Client: Which surface of the target does this antibody Fv cover? The target is a DUF5615 domain-containing protein from Bacteroidota: MKLLFDQNILHRIIKILEAGFSSCDQIRRLRLEDKSDKEIWTFAGKNDYVIVTFDADFYEFSNLYGHPPKIIWLRFGNNTTFGIAEVLIKKKQLINDFIEQDEFSCLEIQ

The starting design is: VH: QVQLTESGPGLVAPSQSLSITCTVSGFKVSLANIHWVRQPPGKGLEWLVVIWSGGDTKYNSALKSRLSISKDNSKSQVFLKMNSLQTDDTAMYYCARESRKQYWGQGTTLTVSS VL: DIELTQSPATLSVTPGDSVSLSCRASQSVDEGLHWYQQKSHESPRLLIKYATSLQSGIPSRFSGSGSGTDFTLSINSVETEDFGMYFCQQRYSYPLTFGGGTKLEIK

Structure prediction before any mutation:
């Protein structure tokens, strides 16, 4: 599964997740940090990424446009890189199920 | 046209409690991550607290016993409550929206003086 | 708490000079370092996210560099509107601490 992490999630998360989540990347590592949310949305859809973010902007795009891309919207506190990684690893099956279904464009994790 | 506006009592005596209000427009509070930051006169910035869109909070541990944050989505407001005020709580208080762009209020001054 | 030490405390320059402002963290913050400008009687203005990412609407004469513990904000050819306070903030670990600031003033 290909996760694309928003800029506010440090790119170090990719290494922490490499055992469980292959082919992850991060907006700054892909040199997309100066692009608009719509441009990042379009890039993610074309490249089969699922966007992982704390911001509502991509959730709002999923409401308007559906998928691709699918959105994982993180709404919980513990906003450290390790803390985020622990949540994603713990919920790996939920994330896999979400990525494989075709009904919902956004998964909210609280 | 995202806007945040802080309001509060201005002048408060020591040992009292107060609430500072952040009123927002151009976005829904229920979807936003909001921080409070303060700045004593002529000094630097101090991060106080965040409330995430899902309702979780994280406080500066030095102030946690005296701070609480809450929000009212129907009023488009976020509240910072402070107890046991001291003169060194005198500062400009800012609320800010954390997103890909940062949006800051203009701040409101709190003076704690006997 | 992660302490950020900014130097110099004050930097007096003439418009047209190029300058560098330093921010040093007490422990590694990876790339998790923001830079802010604050002019008199204004709220802080984000210049640089995550050490190097220039924000939309910020002049290209501003740039950021560094990772780990040592970070630099550079201003190439200072203009009169650049005078004011500059703060760094780490985003690596709570509390999200700020540096003490550098005042950029006209010579």
């Amino acid at each position: 599964m290909k996760l694309l992490f928003d800029q506010n999630i440090l790119h170090r998360i990719i290494k922490i997740l490499e055992a469980g989540f292959s082919s992850c990347d991060q907006i700054r590592r892909l040199r997309l940090e100066d692009k608009s949310d719509k441009e990042i949305w379009t890039f993610a859809g074309k490249n089969d990424y699922v966007i992982v973010t704390f911001d509502a902007d991509f959730y709002e795009f999923s409401n308007l446009y559906g998928h691709p891309p699918k959105i994982i919207w993180l709404r919980f506190g513990n906003n450290t890189t390790f803390g985020i990684a622990e949540v994603l690893i713990k919920k790996k099956q939920l994330i896999n199920d979400f990525i494989e279904q075709d009904e919902f464009s956004c998964l909210e994790i609280q | 046209q995202v806007q945040l506006t802080e309001s509060g009592p201005g002048l408060v005596a020591p040992s009292q409690s107060l609430s500072i209000t952040c009123t927002v427009s151009g976005f829904k509070v229920s979807l936003a991550n909001i921080h409070w930051v303060r700045q004593p006169p002529g000094k630097g910035l101090e991060w106080l607290v965040v409330i995430w869109s899902g309702g979780d909070t994280k406080y500066n541990s030095a102030l946690k016993s005296r701070l609480s944050i809450s929000k009212d989505n129907s009023k488009s407001q976020v509240f910072l409550k402070m107890n046991s005020l001291q003169t060194d709580d005198t500062a400009m208080y800012y609320c800010a929206r954390e997103s890909r762009k940062q949006y800051w209020g203009q701040g409101t001054t709190l003076t704690v003086s006997s | 708490d992660i302490e950020l030490t900014q130097s110099p405390a004050t930097l007096s320059v003439t418009p047209g000079d190029s300058v560098s402002l330093s921010c040093r963290a007490s422990q590694s913050v990876d790339e998790g370092l923001h830079w802010y400008q604050q002019k008199s009687h204004e709220s802080p203005r984000l210049l640089i996210k995550y050490a190097t990412s220039l924000q939309s609407g910020i002049p290209s004469r501003f740039s950021g560099s560094g990772s780990g513990t040592d970070f630099t904000l550079s201003i190439n050819s200072v203009e009169t509107e650049d005078f004011g306070m500059y703060f760094c903030q780490q985003r690596y670990s709570y509390p999200l601490t700020f540096g003490g600031g550098t005042k950029l003033e006209i010579k």

Consultant: It covers a patch of loops and adjoining helices, mixing charged and aromatic side chains. All structures and outcomes here are computed rather than measured, so real binding may differ. Binder residues carry H: or L: for the heavy or light chain, target residues have no prefix, and numbering is sequential along each chain.

The heavy chain meets Trp73, the Arg75 to Gly77 loop and several aspartates. The light chain lies mainly over Gln7 to Arg12 and Arg28.

Client: In the first step, does H:Gly54Ala gain or lose affinity?

Consultant: It loses a great deal of predicted affinity. This CDR-H2 glycine makes a backbone-to-backbone hydrogen bond with Arg75, whereas the alanine variant has no reliable placement. Even a methyl group may crowd the loop or disfavor its shape.

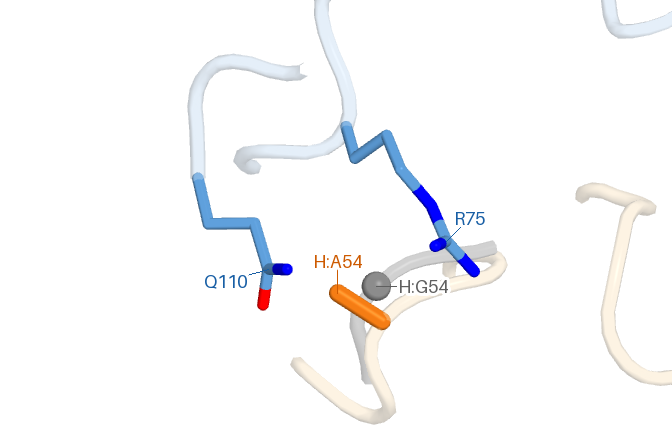
H:Gly54Ala near Arg75 and Gln110, with the old side chain gray, the new one orange and target residues blue. The close-ups each come from a single predicted structure, whose polar contacts are dashed; a bond that most other predictions lack is treated as absent in the text.

Client: Would L:Tyr50Lys disrupt binding?

Consultant: Yes, severe disruption is predicted. The CDR-L2 tyrosine rests against Gln7, Asn8, Leu10 and Arg28 and hydrogen-bonds to the Asn8 backbone. With lysine, the docking is uncertain. A flexible, charged chain probably cannot replace that broad ring, especially beside an arginine.

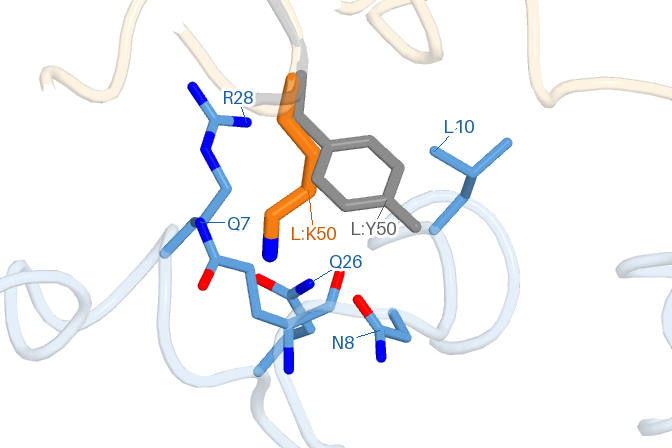
L:Tyr50Lys overlaid on the earlier pose, with Gln7, Asn8, Leu10 and Arg28.

Client: Is H:Asp56Phe an upgrade?

Consultant: No, it is modelled as a large downgrade. The CDR-H2 aspartate lies against Phe76 and Gly77 and hydrogen-bonds to the Gly77 backbone. A phenyl ring cannot make that bond, which may explain why no convincing complex emerges.

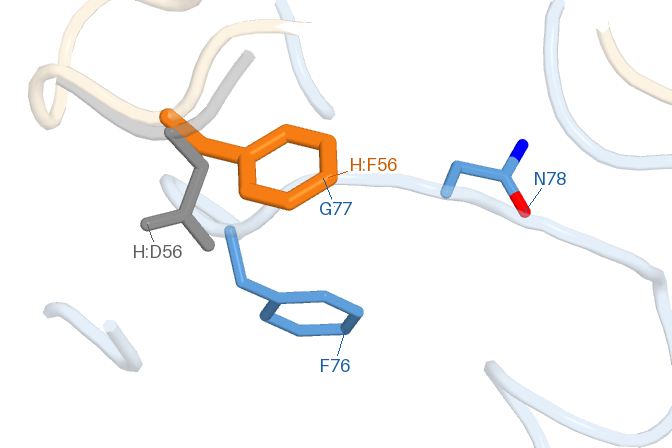
H:Asp56Phe beside Phe76, Gly77 and Asn78.

Client: How does H:Ser99Met compare with the current lead?

Consultant: It is expected to underperform badly. The CDR-H3 serine only grazes Asp55, yet methionine leaves the binding mode unresolved. That faint contact explains little, though space may be limited.

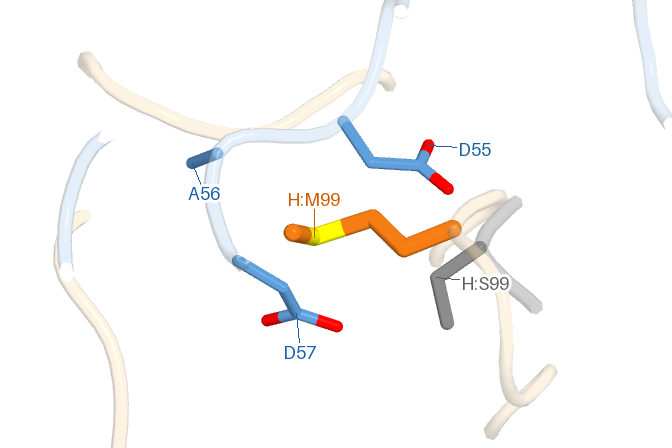
H:Ser99Met near Asp55, Ala56 and Asp57.

Client: Would L:Tyr94His strengthen the grip?

Consultant: Yes, predicted binding strengthens, and this variant becomes the current lead. The CDR-L3 tyrosine packs against Asn79, while the smaller histidine only brushes it at this stage. The contacts do not explain the gain.

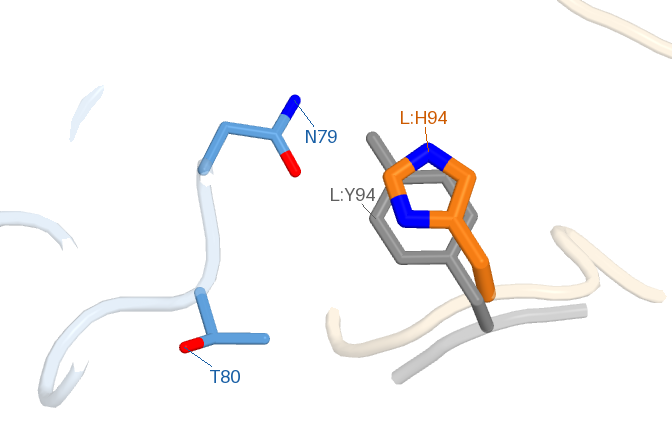
L:Tyr94His beside Asn79 and Thr80.

Client: Does H:Asp56His raise or lower affinity?

Consultant: It sharply lowers computed affinity. Aspartate holds the Gly77 backbone, and the histidine variant cannot be placed with confidence. As with phenylalanine, a ring seems a poor substitute for a compact, negatively charged hydrogen-bond acceptor.

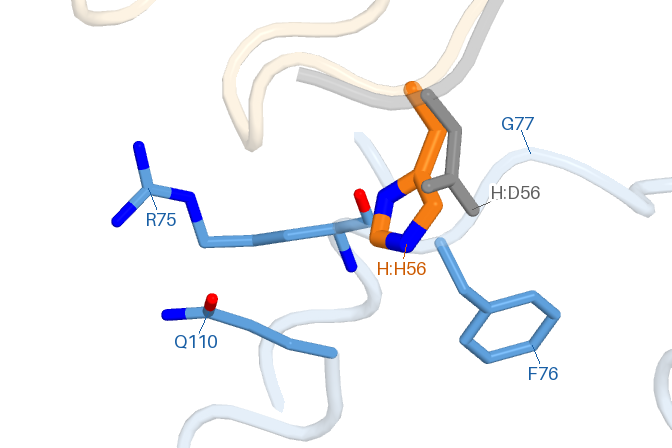
H:Asp56His with Arg75, Phe76, Gly77 and Gln110.

Client: Would H:Ser99His disturb binding?

Consultant: Yes, modelled binding suffers greatly. Serine's light touch on Asp55 gives way to an uncertain pose. Histidine and methionine differ chemically but are both larger than serine, so bulk is a plausible cause.

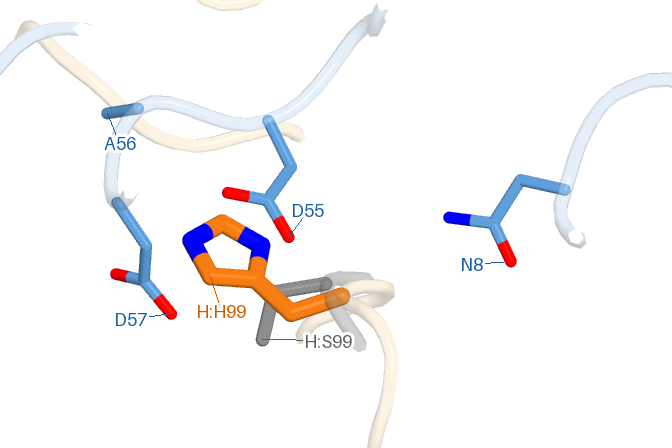
H:Ser99His near Asn8, Asp55, Ala56 and Asp57.

Client: Does H:Gly54Tyr count as an upgrade?

Consultant: No, a steep downgrade is predicted. Glycine pairs with the Arg75 backbone, but tyrosine yields no dependable arrangement. Together with alanine, this suggests that the close backbone approach leaves little room for a side chain.

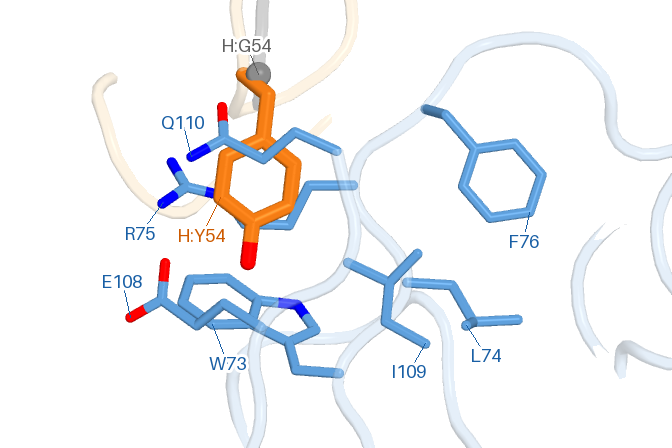
H:Gly54Tyr overlaid on the earlier pose, with Trp73 to Phe76 and Glu108 to Gln110.

Client: Evaluate H:Leu31Asn against the current lead.

Consultant: It is predicted to outperform the lead, and is carried forward with L:Tyr94His. In CDR-H1, leucine contacts Tyr59 and Trp73, while asparagine contacts Ala56 and Trp73. Elsewhere, L:Tyr92 loses its packing against Leu10. A compact polar group may better suit this spot beside Trp73, although no new hydrogen bond appears.

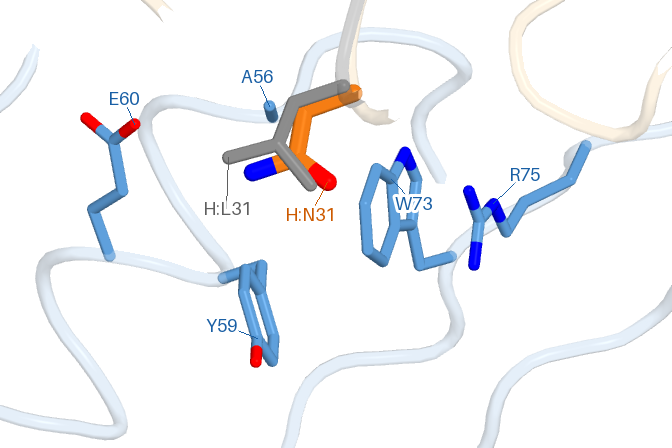
H:Leu31Asn among Ala56, Tyr59, Glu60, Trp73 and Arg75.

Client: Would L:Gln55Arg tighten the hold on the target?

Consultant: Yes, predicted binding is far stronger, and the mutation joins the current lead. Neither residue at this CDR-L2 position touches the target consistently. L:Glu31 gains a hydrogen bond to the His11 backbone but loses its salt bridge to Arg28. Contact between H:Asn31 and Ala56 also goes, as does a hydrogen bond from L:Lys49 to Asn8. The benefit may be indirect, through charge or loop positioning, but these shifts do not clearly account for it.

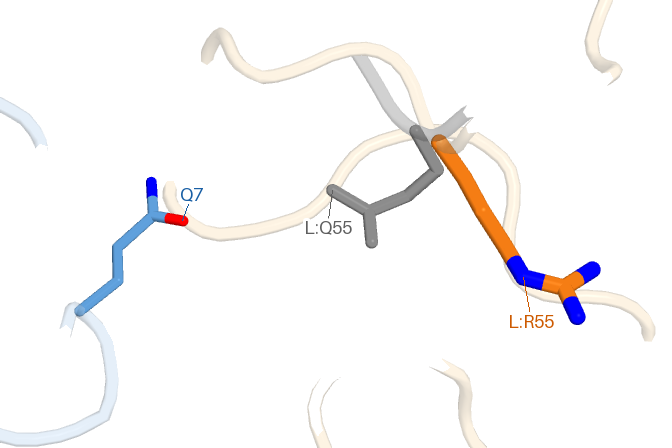
L:Gln55Arg shown with Gln7.

Client: Is affinity gained or lost with H:Gly54Glu?

Consultant: A large loss is expected. In the current lead, the glycine backbone bonds to both Arg75 and Gln110, and with glutamate no trustworthy pose is found. Small, aromatic and acidic replacements all fare poorly, pointing to a need for glycine's size or backbone freedom.

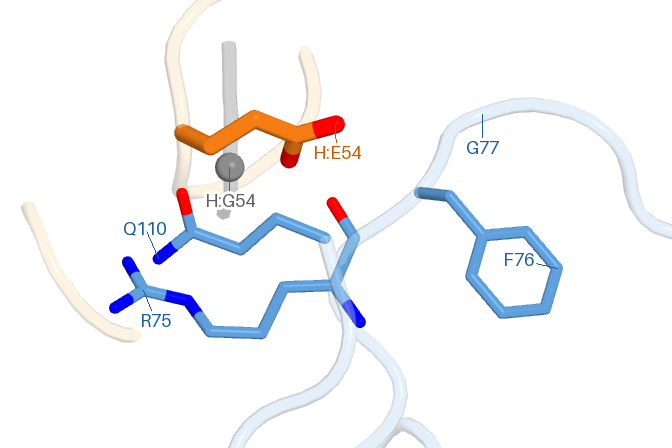
H:Gly54Glu near Arg75, Phe76, Gly77 and Gln110.

Client: Does L:Gly32Leu disrupt binding?

Consultant: Yes, badly, according to the prediction. The CDR-L1 glycine hardly reaches Leu10, whereas leucine packs against it, and L:Asp30 now does too. However, L:Tyr50 loses Leu10, and L:Glu31 loses its packing with His11 and its bond to that residue's backbone. The added bulk seems to displace more useful contacts.

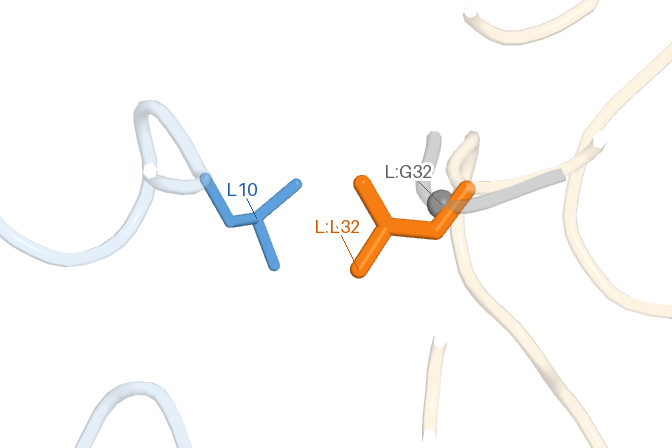
L:Gly32Leu beside Leu10.

Client: Would L:Lys49Leu be an upgrade?

Consultant: No, it is a major computed downgrade. This framework lysine skims Gln7 and Glu33, and leucine skims only Gln7. The L:Tyr50 backbone loses its hydrogen bond to Arg28, and L:His94 stops packing against Asn79. Lysine may offer a useful charge near Glu33 or support the adjacent loop.

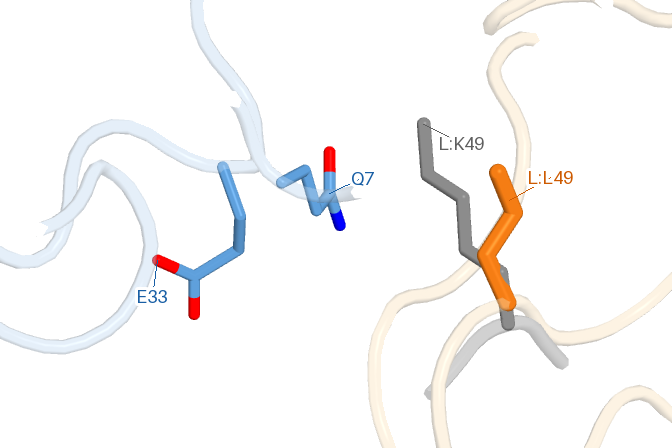
L:Lys49Leu with Gln7 and Glu33.

Client: How does H:Asn31Gln fare against the current lead?

Consultant: It is predicted to underperform. Both amides rest on Trp73, so the local contacts offer no clear reason. The L:Tyr50 backbone bond to Arg28 disappears, suggesting that the longer side chain may shift how the Fv sits.

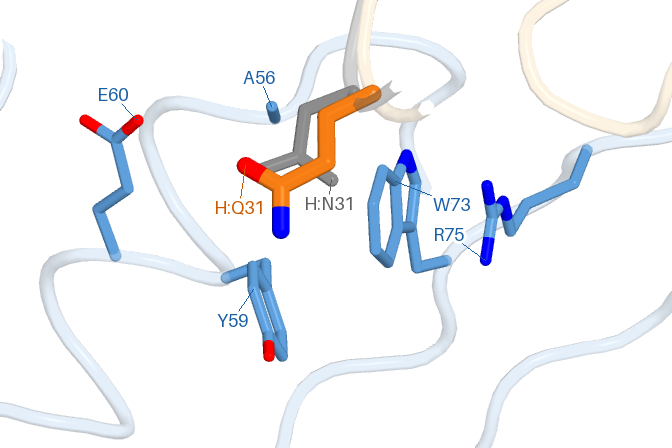
H:Asn31Gln among Ala56, Tyr59, Glu60, Trp73 and Arg75.

Client: Does H:Trp52Phe strengthen the grip?

Consultant: No, the modelled grip is much weaker. Either CDR-H2 ring contacts Phe76, Gly77 and Asn79. With phenylalanine, though, H:Asn33 loses its bond to the Phe54 backbone, L:Tyr50 its bond to Arg28, and L:His94 its packing against Asn79. The larger indole may help seat both chains.

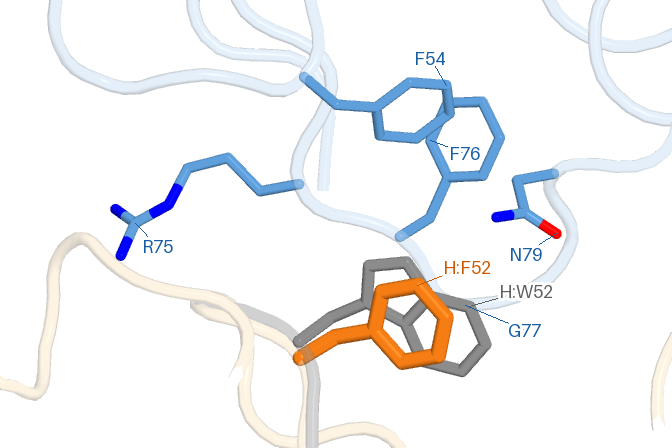
H:Trp52Phe with Phe54, Arg75, Phe76, Gly77 and Asn79.

Client: Which design comes out best overall?

Consultant: The one combining L:Tyr94His, H:Leu31Asn and L:Gln55Arg. It is predicted to be far better than the start, with a confidently modelled interface in which L:His94 both packs against Asn79 and hydrogen-bonds to it. Its sequence is: VH: QVQLTESGPGLVAPSQSLSITCTVSGFKVSNANIHWVRQPPGKGLEWLVVIWSGGDTKYNSALKSRLSISKDNSKSQVFLKMNSLQTDDTAMYYCARESRKQYWGQGTTLTVSS VL: DIELTQSPATLSVTPGDSVSLSCRASQSVDEGLHWYQQKSHESPRLLIKYATSLRSGIPSRFSGSGSGTDFTLSINSVETEDFGMYFCQQRYSHPLTFGGGTKLEIK

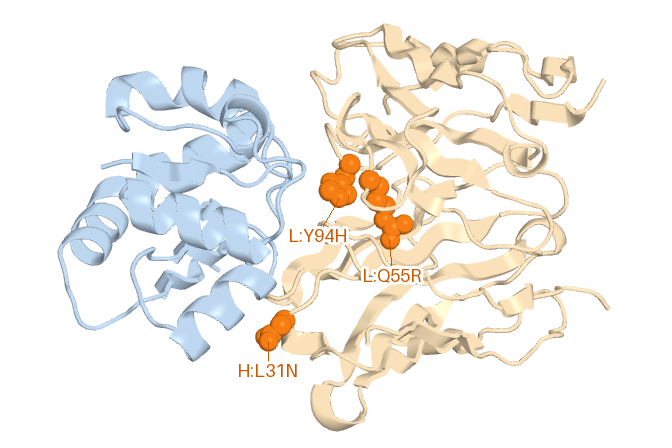
The final complex, with the target pale blue, the binder pale orange and side chains that differ from the start as orange spheres.

Client: What does this target want from a binder?

Consultant: The predictions favor a close fit along Arg75 to Asn79, with a large indole at H:52, glycine at H:54 and a compact carboxylate at H:56. Around Gln7, Leu10 and Arg28, they favor tyrosine at L:50, lysine at L:49 and glycine at L:32. They also prefer small serine at H:99, a short amide at H:31, histidine at L:94 and arginine at L:55, despite its lack of steady contact.

Modelled salt bridges join H:Arg97 to Asp57, H:Arg100 to Asp6 and Asp37, and L:Asp30 to Arg12, though no step tests them. The predictions argue against adding bulk at H:54, H:99 or L:32, putting rings at H:56, lengthening the H:31 amide, or giving up H:Trp52, L:Lys49 or L:Tyr50.